# Designing a nanobody against a HigB family toxin

Our target is a bacterial HigB family toxin from a type II toxin-antitoxin system.

Target sequence: MHIISRKKLLEAAREHGGIDAPLDSWYRTAKSAQWKNLQEVRQTYSYADGVPVGERVFTVFNISGNSFRLVTEIYYDDQTILIRHVLTHAEYDKGGWKK

Starting nanobody, numbered sequentially along the chain: QVQLVESGGGLVQAGDSLRLSCAASGRTDVGPYMGWFRQALGKEREFVAVINWITGRTYYTDSVKGRFTISRDNAKNTVYLQMNSLKPEDTAVYYCARLTGNSFNGRDYRGTFAYWGQGTQVTVSS

Predicted starting complex, target first:
Amino acid sequence: MHIISRKKLLEAAREHGGIDAPLDSWYRTAKSAQWKNLQEVRQTYSYADGVPVGERVFTVFNISGNSFRLVTEIYYDDQTILIRHVLTHAEYDKGGWKK
Amino acid sequence: QVQLVESGGGLVQAGDSLRLSCAASGRTDVGPYMGWFRQALGKEREFVAVINWITGRTYYTDSVKGRFTISRDNAKNTVYLQMNSLKPEDTAVYYCARLTGNSFNGRDYRGTFAYWGQGTQVTVSS
Repeated sequence: MHIISRKKLLEAAREHGGIDAPLDSWYRTAKSAQWKNLQEVRQTYSYADGVPVGERVFTVFNISGNSFRLVTEIYYDDQTILIRHVLTHAEYDKGGWKK
Repeated sequence: QVQLVESGGGLVQAGDSLRLSCAASGRTDVGPYMGWFRQALGKEREFVAVINWITGRTYYTDSVKGRFTISRDNAKNTVYLQMNSLKPEDTAVYYCARLTGNSFNGRDYRGTFAYWGQGTQVTVSS
């Protein structure tokens, strides 16, 4: 799928030590994927979560076990993934990213 | 609330061009798909064109491909439909619509559009 953008992943890896390899692994997998729905995403990322916020749905991935959350928006029709946030578990649980 | 305000309809002759505008305002937590539908007298409302507001990806019904172009101006929160080489069969009320959620590919357009404009009449005489 087309990913907007790898730059956000690289910036997150600079801010949060130790996640460059897991984020790169996620990027390579997602870039080569042709996911058509959350069920297909979950065949690769079984703990991926579809989180509704208002009328939008975010797809959240676990990175480095439970230490980080990769918050995305997936447009399956466009075959495009937007990188929204890379958050620590604590930041994600506070819910500020839903604003 | 999402509000959609359409403009640009009118009476034109076959072969003419016309540009419709749809200004969007209100909530920002809706999905990024906006589009145009049309309903001719005595017919069901049909899909014309859709754009993903964020990615710029566009979709057209077959009968308008190559003649109609959907575009956006994010600074004005406005979506346009440029209609070239108009035909009498393009005569309809044109509705601007905004989808809920992140999916358009369901093909059940009636079930996926939550916000509609009031419509603008386009009449193409021969």

Nothing here is measured in an assay; every structure and every effect on binding is a model's prediction.

## Trial 1: R57K and G106R

Introduced into this binder, R57K in CDR2 and G106R in CDR3 are a predicted improvement for binding. Lysine still rests against target D78, though it loses arginine's hydrogen bond to that residue's backbone. Binder position 106 has no steady contact before or after, while binder N102 gains contact with target V57. These contacts don't clearly explain the gain, but the pair becomes the current lead.

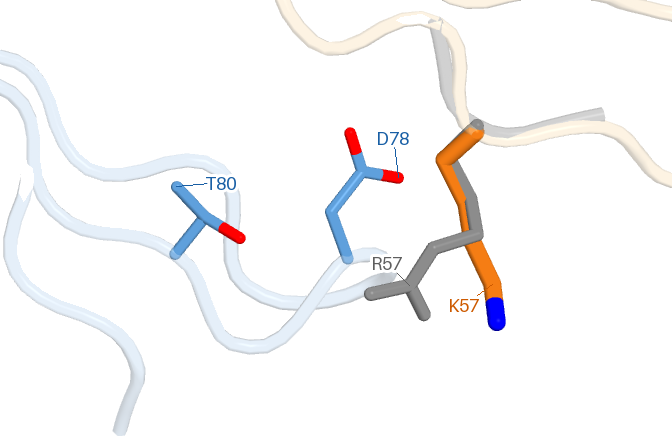
Here is R57K, with the old side chain in gray, the new one in orange, and target D78 and T80 in blue. Each close-up shows one of several predicted models, with close polar atoms joined by dashes; the text goes by what most predictions agree on, which may be fewer bonds.

## Trial 2: N52I

Adding N52I to the binder should make binding much weaker. This CDR2 asparagine hydrogen-bonds to target D78, and with isoleucine the model cannot place the binder reliably. A hydrocarbon side chain has no hydrogen bond to offer a carboxylate, which is probably the trouble. We keep the asparagine.

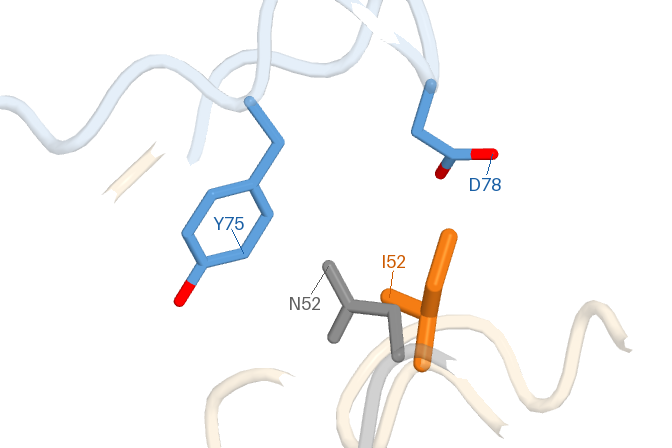
We see N52I beside target Y75 and D78.

## Trial 3: Y33S, Y59W and S103R

The binder with Y33S, Y59W and S103R should bind the target less avidly than the current lead. Both tyrosines, in CDR1 and CDR2, hydrogen-bond to target D78, and Y59 also bonds to the backbone of target D77 and D78. Binder S103, in CDR3, only grazes target D77. The variant has no dependable binding geometry. Disturbing the tyrosines' bonds is a plausible cause, but we can't separate the substitutions, and we keep none.

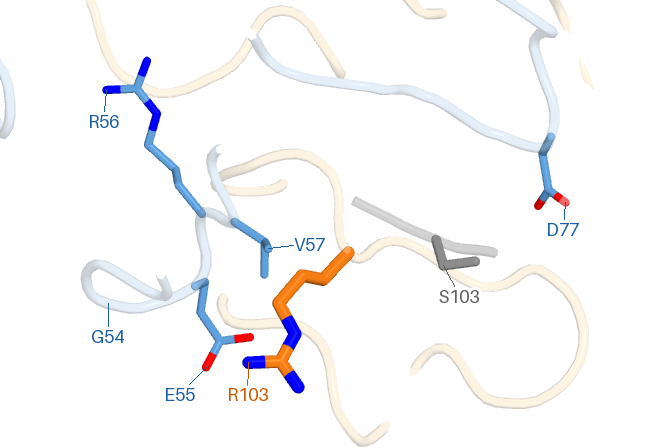
This is S103R, with target G54 through V57 and D77.

## Trial 4: W53I, T100V and N105R

Applied to this binder, W53I, T100V and N105R are predicted to be beneficial for binding. Position 53, in CDR2, makes no lasting contact either way. In CDR3, valine lies against target E55 as threonine does, and arginine just reaches target D77, where asparagine has no steady contact. Binder F104 also settles against D77. Positive charge may suit this acidic spot, though the credit belongs to the set, and all three go forward.

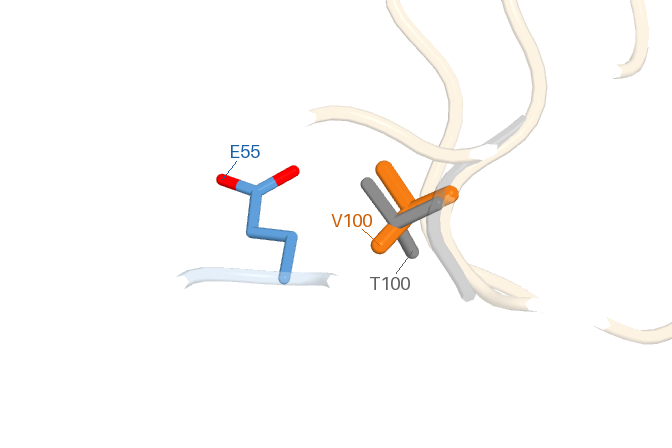
T100V appears next to target E55.

## Trial 5: N52Y

Introduced into the current lead, N52Y is a large predicted setback. We trade the asparagine that bonds to target D78 for a ring, and no trustworthy complex emerges. Tyrosine can donate a hydrogen bond, but from much farther out. Taken with isoleucine, this suggests the position needs a compact donor. N52 stays.

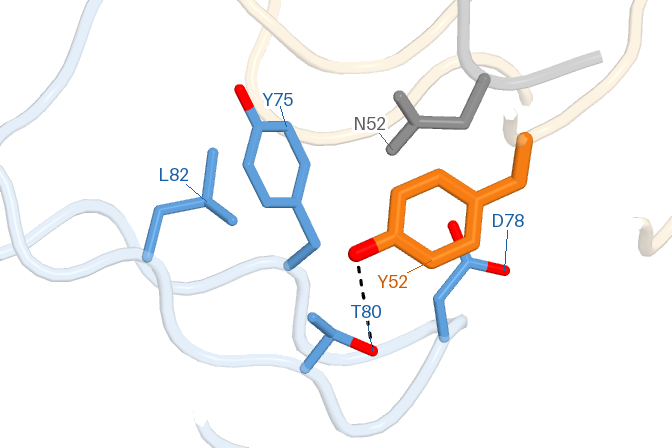
N52Y is drawn with target Y75, D78, T80 and L82.

## Trial 6: F104R

Adding F104R should make binding far weaker. This CDR3 phenylalanine leans on target D77 and hydrogen-bonds to it through the binder's backbone. With arginine, the binder's placement becomes uncertain. So a nearby acid doesn't guarantee that a positive charge helps; the flat ring may be what seats this loop. The current lead stands.

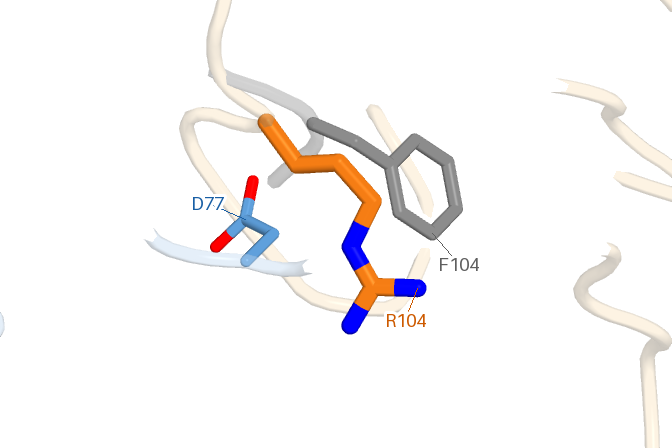
Here we have F104R beside target D77.

## Trial 7: Y33W and N52Y

The binder with Y33W and N52Y should bind far less avidly than the current lead. Both original residues hydrogen-bond to target D78, both replacements are bulkier, and the model finds no convincing arrangement. Since N52Y alone already carries a large predicted cost, we learn little about tryptophan at binder position 33. We discard both.

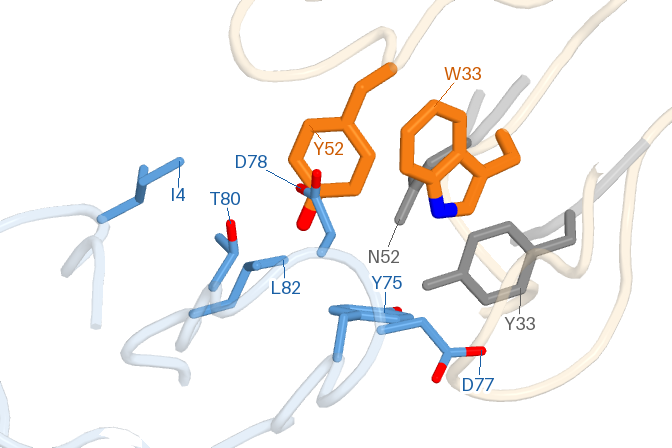
N52Y and Y33W are shown with target residues including Y75, D77 and D78.

## Trial 8: D29Q and Y115H

Applied together, D29Q and Y115H are predicted to be roughly neutral for binding. In CDR1, glutamine keeps the backbone-to-backbone bond with target E55 and now lies against target R56, hydrogen-bonding to it. In CDR3, histidine preserves tyrosine's contact and hydrogen bond with E55. The backbone of binder R105 also gains a bond to target D77. The extra contacts bring no clear advantage, so the current lead is unchanged.

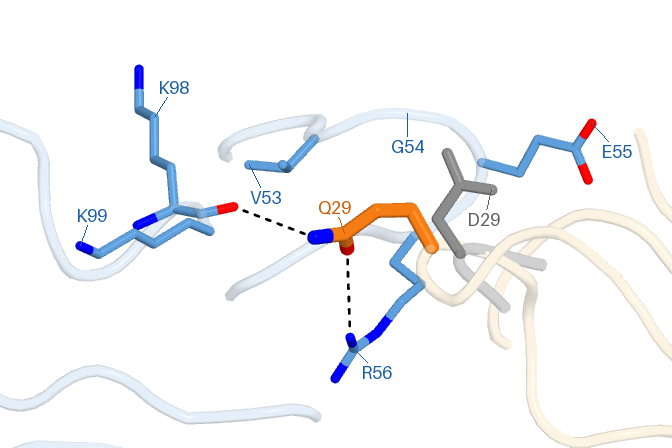
This view shows D29Q with target V53 through R56, K98 and K99.

## Trial 9: S103N and F104W

Introduced into CDR3, S103N and F104W are a predicted improvement. Asparagine brushes target Y76 as well as D77, while tryptophan keeps phenylalanine's contact and backbone bond with D77. Binder R105 gains a backbone bond to D77 too, although binder T55 loses its bond to target D78. Recall the arginine at binder position 104: an aromatic preference would fit both results, though N103 may contribute. We carry both forward.

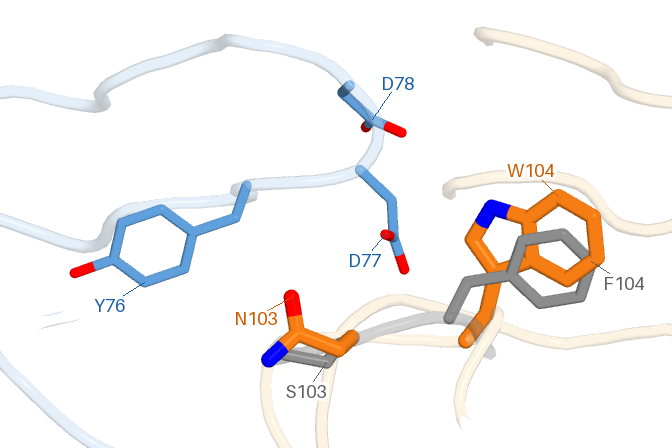
F104W and S103N appear alongside target Y76, D77 and D78.

## Trial 10: N102G and R105K

Adding N102G and R105K to CDR3 should make binding much weaker. Binder N102 bonds to the backbone of target V57 and I74 and rests on target Y75, while binder R105 meets target D77 through contact and a backbone bond. The variant cannot be placed with confidence. Glycine removes a bridging side chain and may loosen the loop, making it the likelier culprit, but lysine isn't tested separately. Neither is kept.

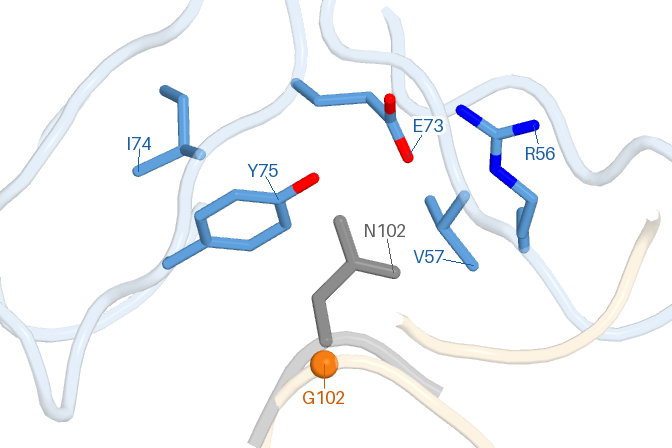
We see N102G with target R56, V57 and E73 through Y75.

## Trial 11: K57G and Y115L

The binder with K57G and Y115L should bind far less avidly than the current lead. Glycine retains only a trace of lysine's contact with target D78, and leucine loses tyrosine's hydrogen bond to target E55. Binder R27 and D29 also lose their links to E55, and binder W104 loses its backbone bond to target D77. New CDR2 contacts with target D78, T80 and L82 apparently cannot compensate. We keep K57 and Y115.

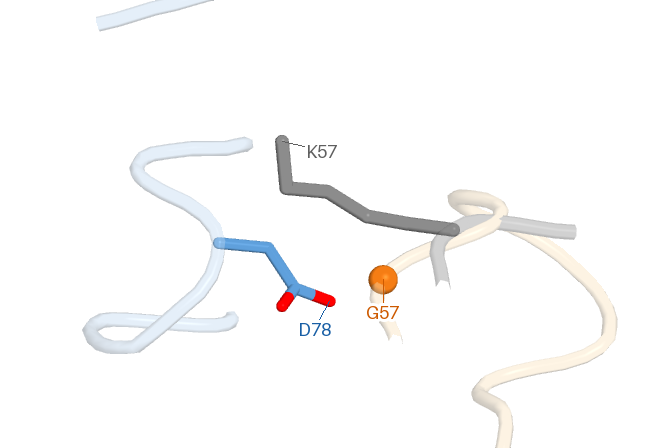
Here is K57G next to target D78.

## Trial 12: T55I

Applied to this binder, T55I is predicted to be beneficial for binding. Threonine at this CDR2 position contacts only target Y75, whereas isoleucine nestles against target I4, Y75, D78 and T80. Binder N52 also gains contact with Y75. Here we can credit a single substitution, probably because the larger, nonpolar side chain covers this partly hydrophobic patch better. It joins the current lead.

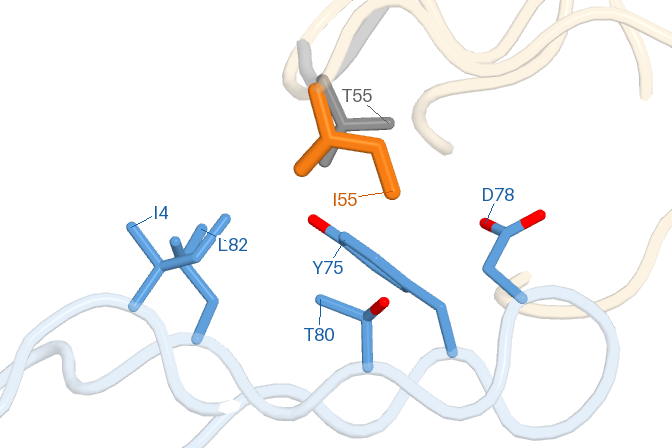
T55I is shown among target I4, Y75, D78, T80 and L82.

## Trial 13: Y33D and I55V

Introduced together, Y33D and I55V are a large predicted setback. Aspartate puts a negative charge where tyrosine bonds to target D78, and valine shortens the side chain covering the patch around target I4. No reliable complex results. Repulsion from D78 is a reasonable guess, though the shorter side chain could matter too. We take neither.

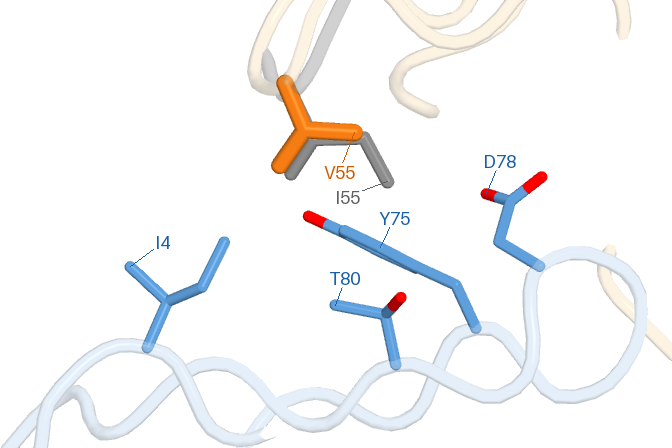
I55V is shown with target I4, Y75, D78 and T80, with the variant overlaid on the earlier design's pose.

## Trial 14: R27E

Adding R27E should make binding weaker. This CDR1 arginine lies against target E55 and forms a salt bridge with it; glutamate makes no stable contact. Binder D29 gains a salt bridge to target R56 but loses its backbone bonds to target E55 and R56. Reversing the charge probably unsettles the loop, so R27 stays.

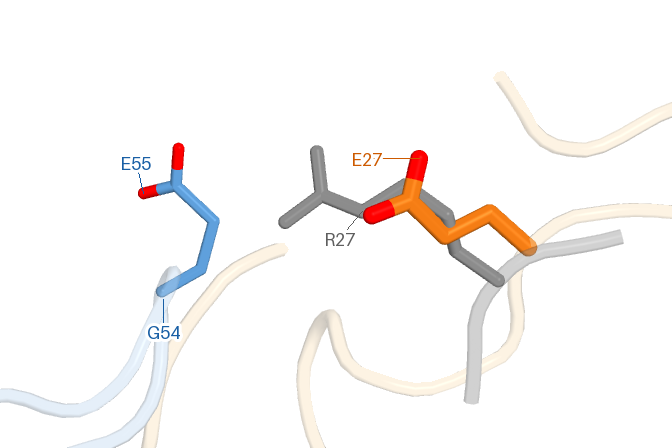
This is R27E beside target G54 and E55.

## Trial 15: D29S, I55T and T112D

The binder with D29S, I55T and T112D should bind less avidly than the current lead. Serine preserves the backbone bonds to target E55 and R56. Threonine retains only target Y75 from isoleucine's patch, and the new CDR3 aspartate loses a faint contact with target E55. Undoing T55I plausibly accounts for some of the cost. The current lead holds.

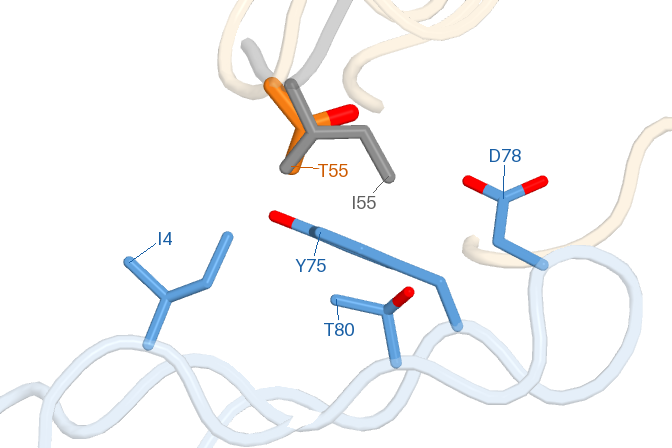
I55T appears with target I4, Y75, D78 and T80.

## Trial 16: D29S and N103S

Applied to this binder, D29S and N103S are predicted to be detrimental to binding. This time, binder position 29 exchanges its backbone bonds with target E55 and R56 for glancing contact, and binder position 103 eases away from target D77. Since serine keeps those bonds in the previous trial, their loss seems to depend on context. We set both aside.

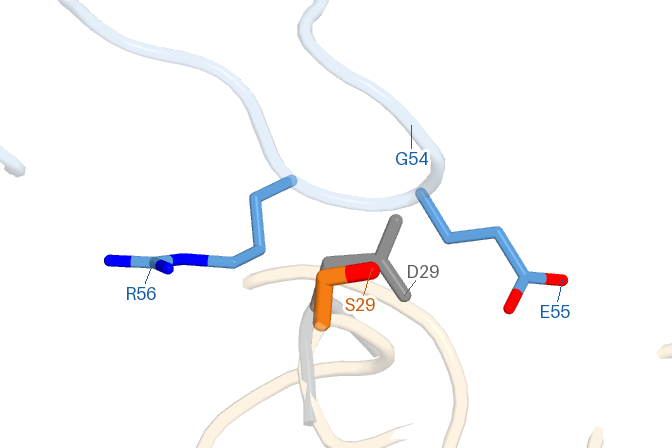
We see D29S with target G54, E55 and R56.

## Trial 17: D29S, I55T and N103S

Introduced as a set, D29S, I55T and N103S are a large predicted setback. The serines again only skim target E55, R56 and D77. Threonine holds on to target I4 and Y75 but gives up D78 and T80. The drop is steeper than with the serines alone, which supports the value of isoleucine. Nothing goes forward.

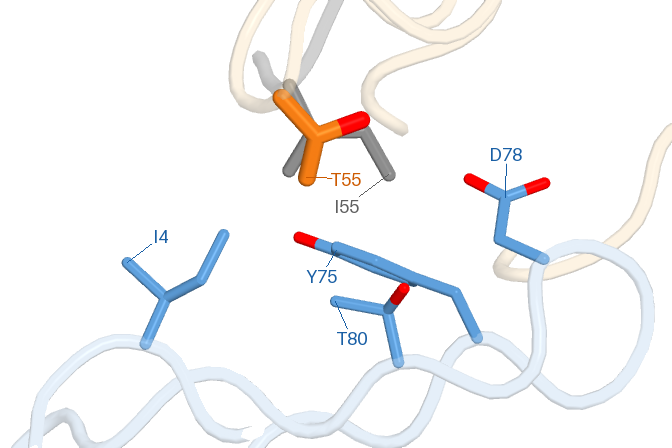
Target I4, Y75, D78 and T80 are drawn around I55T.

## Trial 18: N102T

Adding N102T should make binding weaker. Threonine still sits against target Y75 but lacks asparagine's hydrogen bond to the backbone of target V57, and binder N103 loses its close contact with target D77. Being polar seems insufficient here; the amide's reach probably matters, as the glycine variant also suggests. We keep N102.

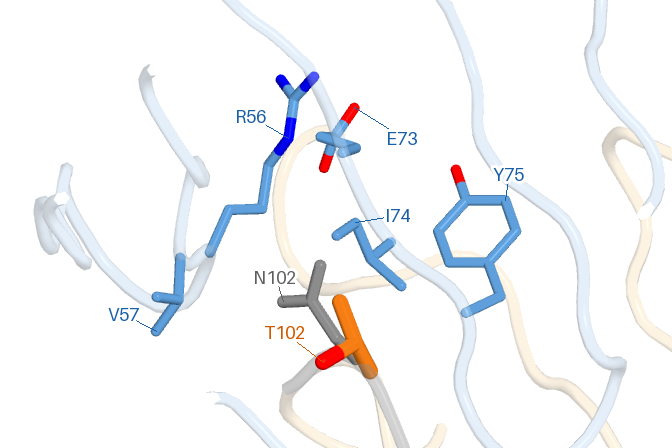
Here is N102T with target R56, V57 and E73 through Y75.

## Trial 19: I55T, N103S and D108G

The binder with I55T, N103S and D108G should bind far less avidly than the current lead. Threonine contacts only target Y75, serine forms a hydrogen bond to target D77, and CDR3 position 108 has no steady contact either way. Binder D29 loses its backbone bond to target R56, and binder N52 its contact with Y75. These losses may explain only part of the drop; glycine could also loosen CDR3. We keep none of the three.

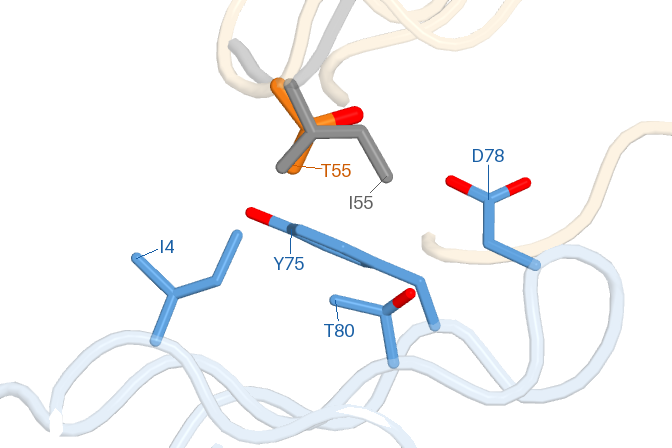
This close-up shows I55T with target I4, Y75, D78 and T80.

## The design with W53I, T55I, R57K, T100V, S103N, F104W, N105R and G106R

Our best design overall comes from trial 12. It is predicted to bind far better than the starting nanobody, with moderate confidence in the modelled interface.

Final sequence: QVQLVESGGGLVQAGDSLRLSCAASGRTDVGPYMGWFRQALGKEREFVAVINIIIGKTYYTDSVKGRFTISRDNAKNTVYLQMNSLKPEDTAVYYCARLVGNNWRRRDYRGTFAYWGQGTQVTVSS

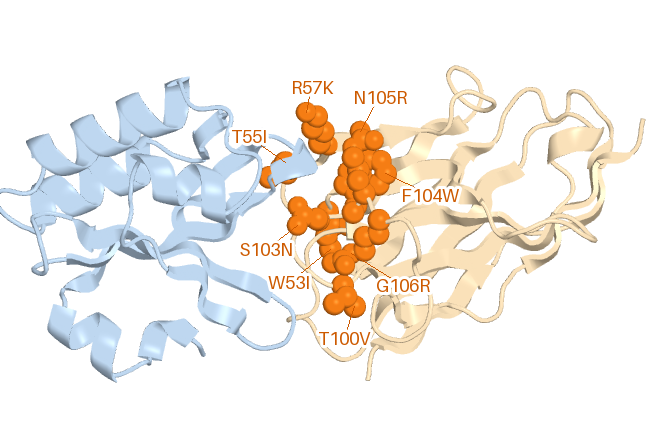
The whole complex shows the target in pale blue and the binder in pale orange, with side chains that differ from the start as orange spheres.

So what does this target want? The predictions favor a binder that engages three acidic residues, E55, D77 and D78, and covers the patch around target Y75.

At target D78, they favor hydrogen bond donors: binder Y33, Y59 and especially the compact N52. At target E55, they favor a positive charge at binder position 27, a backbone bond from position 29, and a hydrogen-bonding ring at 115, where tyrosine or histidine appears to serve.

At target D77, they favor backbone bonds from binder positions 104 and 105, with an aromatic side chain at 104. Binder N103 and R105 suit this arrangement, though neither is tested alone. Around target Y75, they favor a nonpolar isoleucine at binder position 55 and an asparagine at 102 that reaches the target's backbone.

The changes to avoid, on these predictions, are bulky or nonpolar residues at binder position 52, an acid at 27, arginine at 104, and smaller side chains at 55 or 102. Replacing binder Y33 or Y59, or removing the donor at 115, also looks risky, although that evidence comes only from combined substitutions.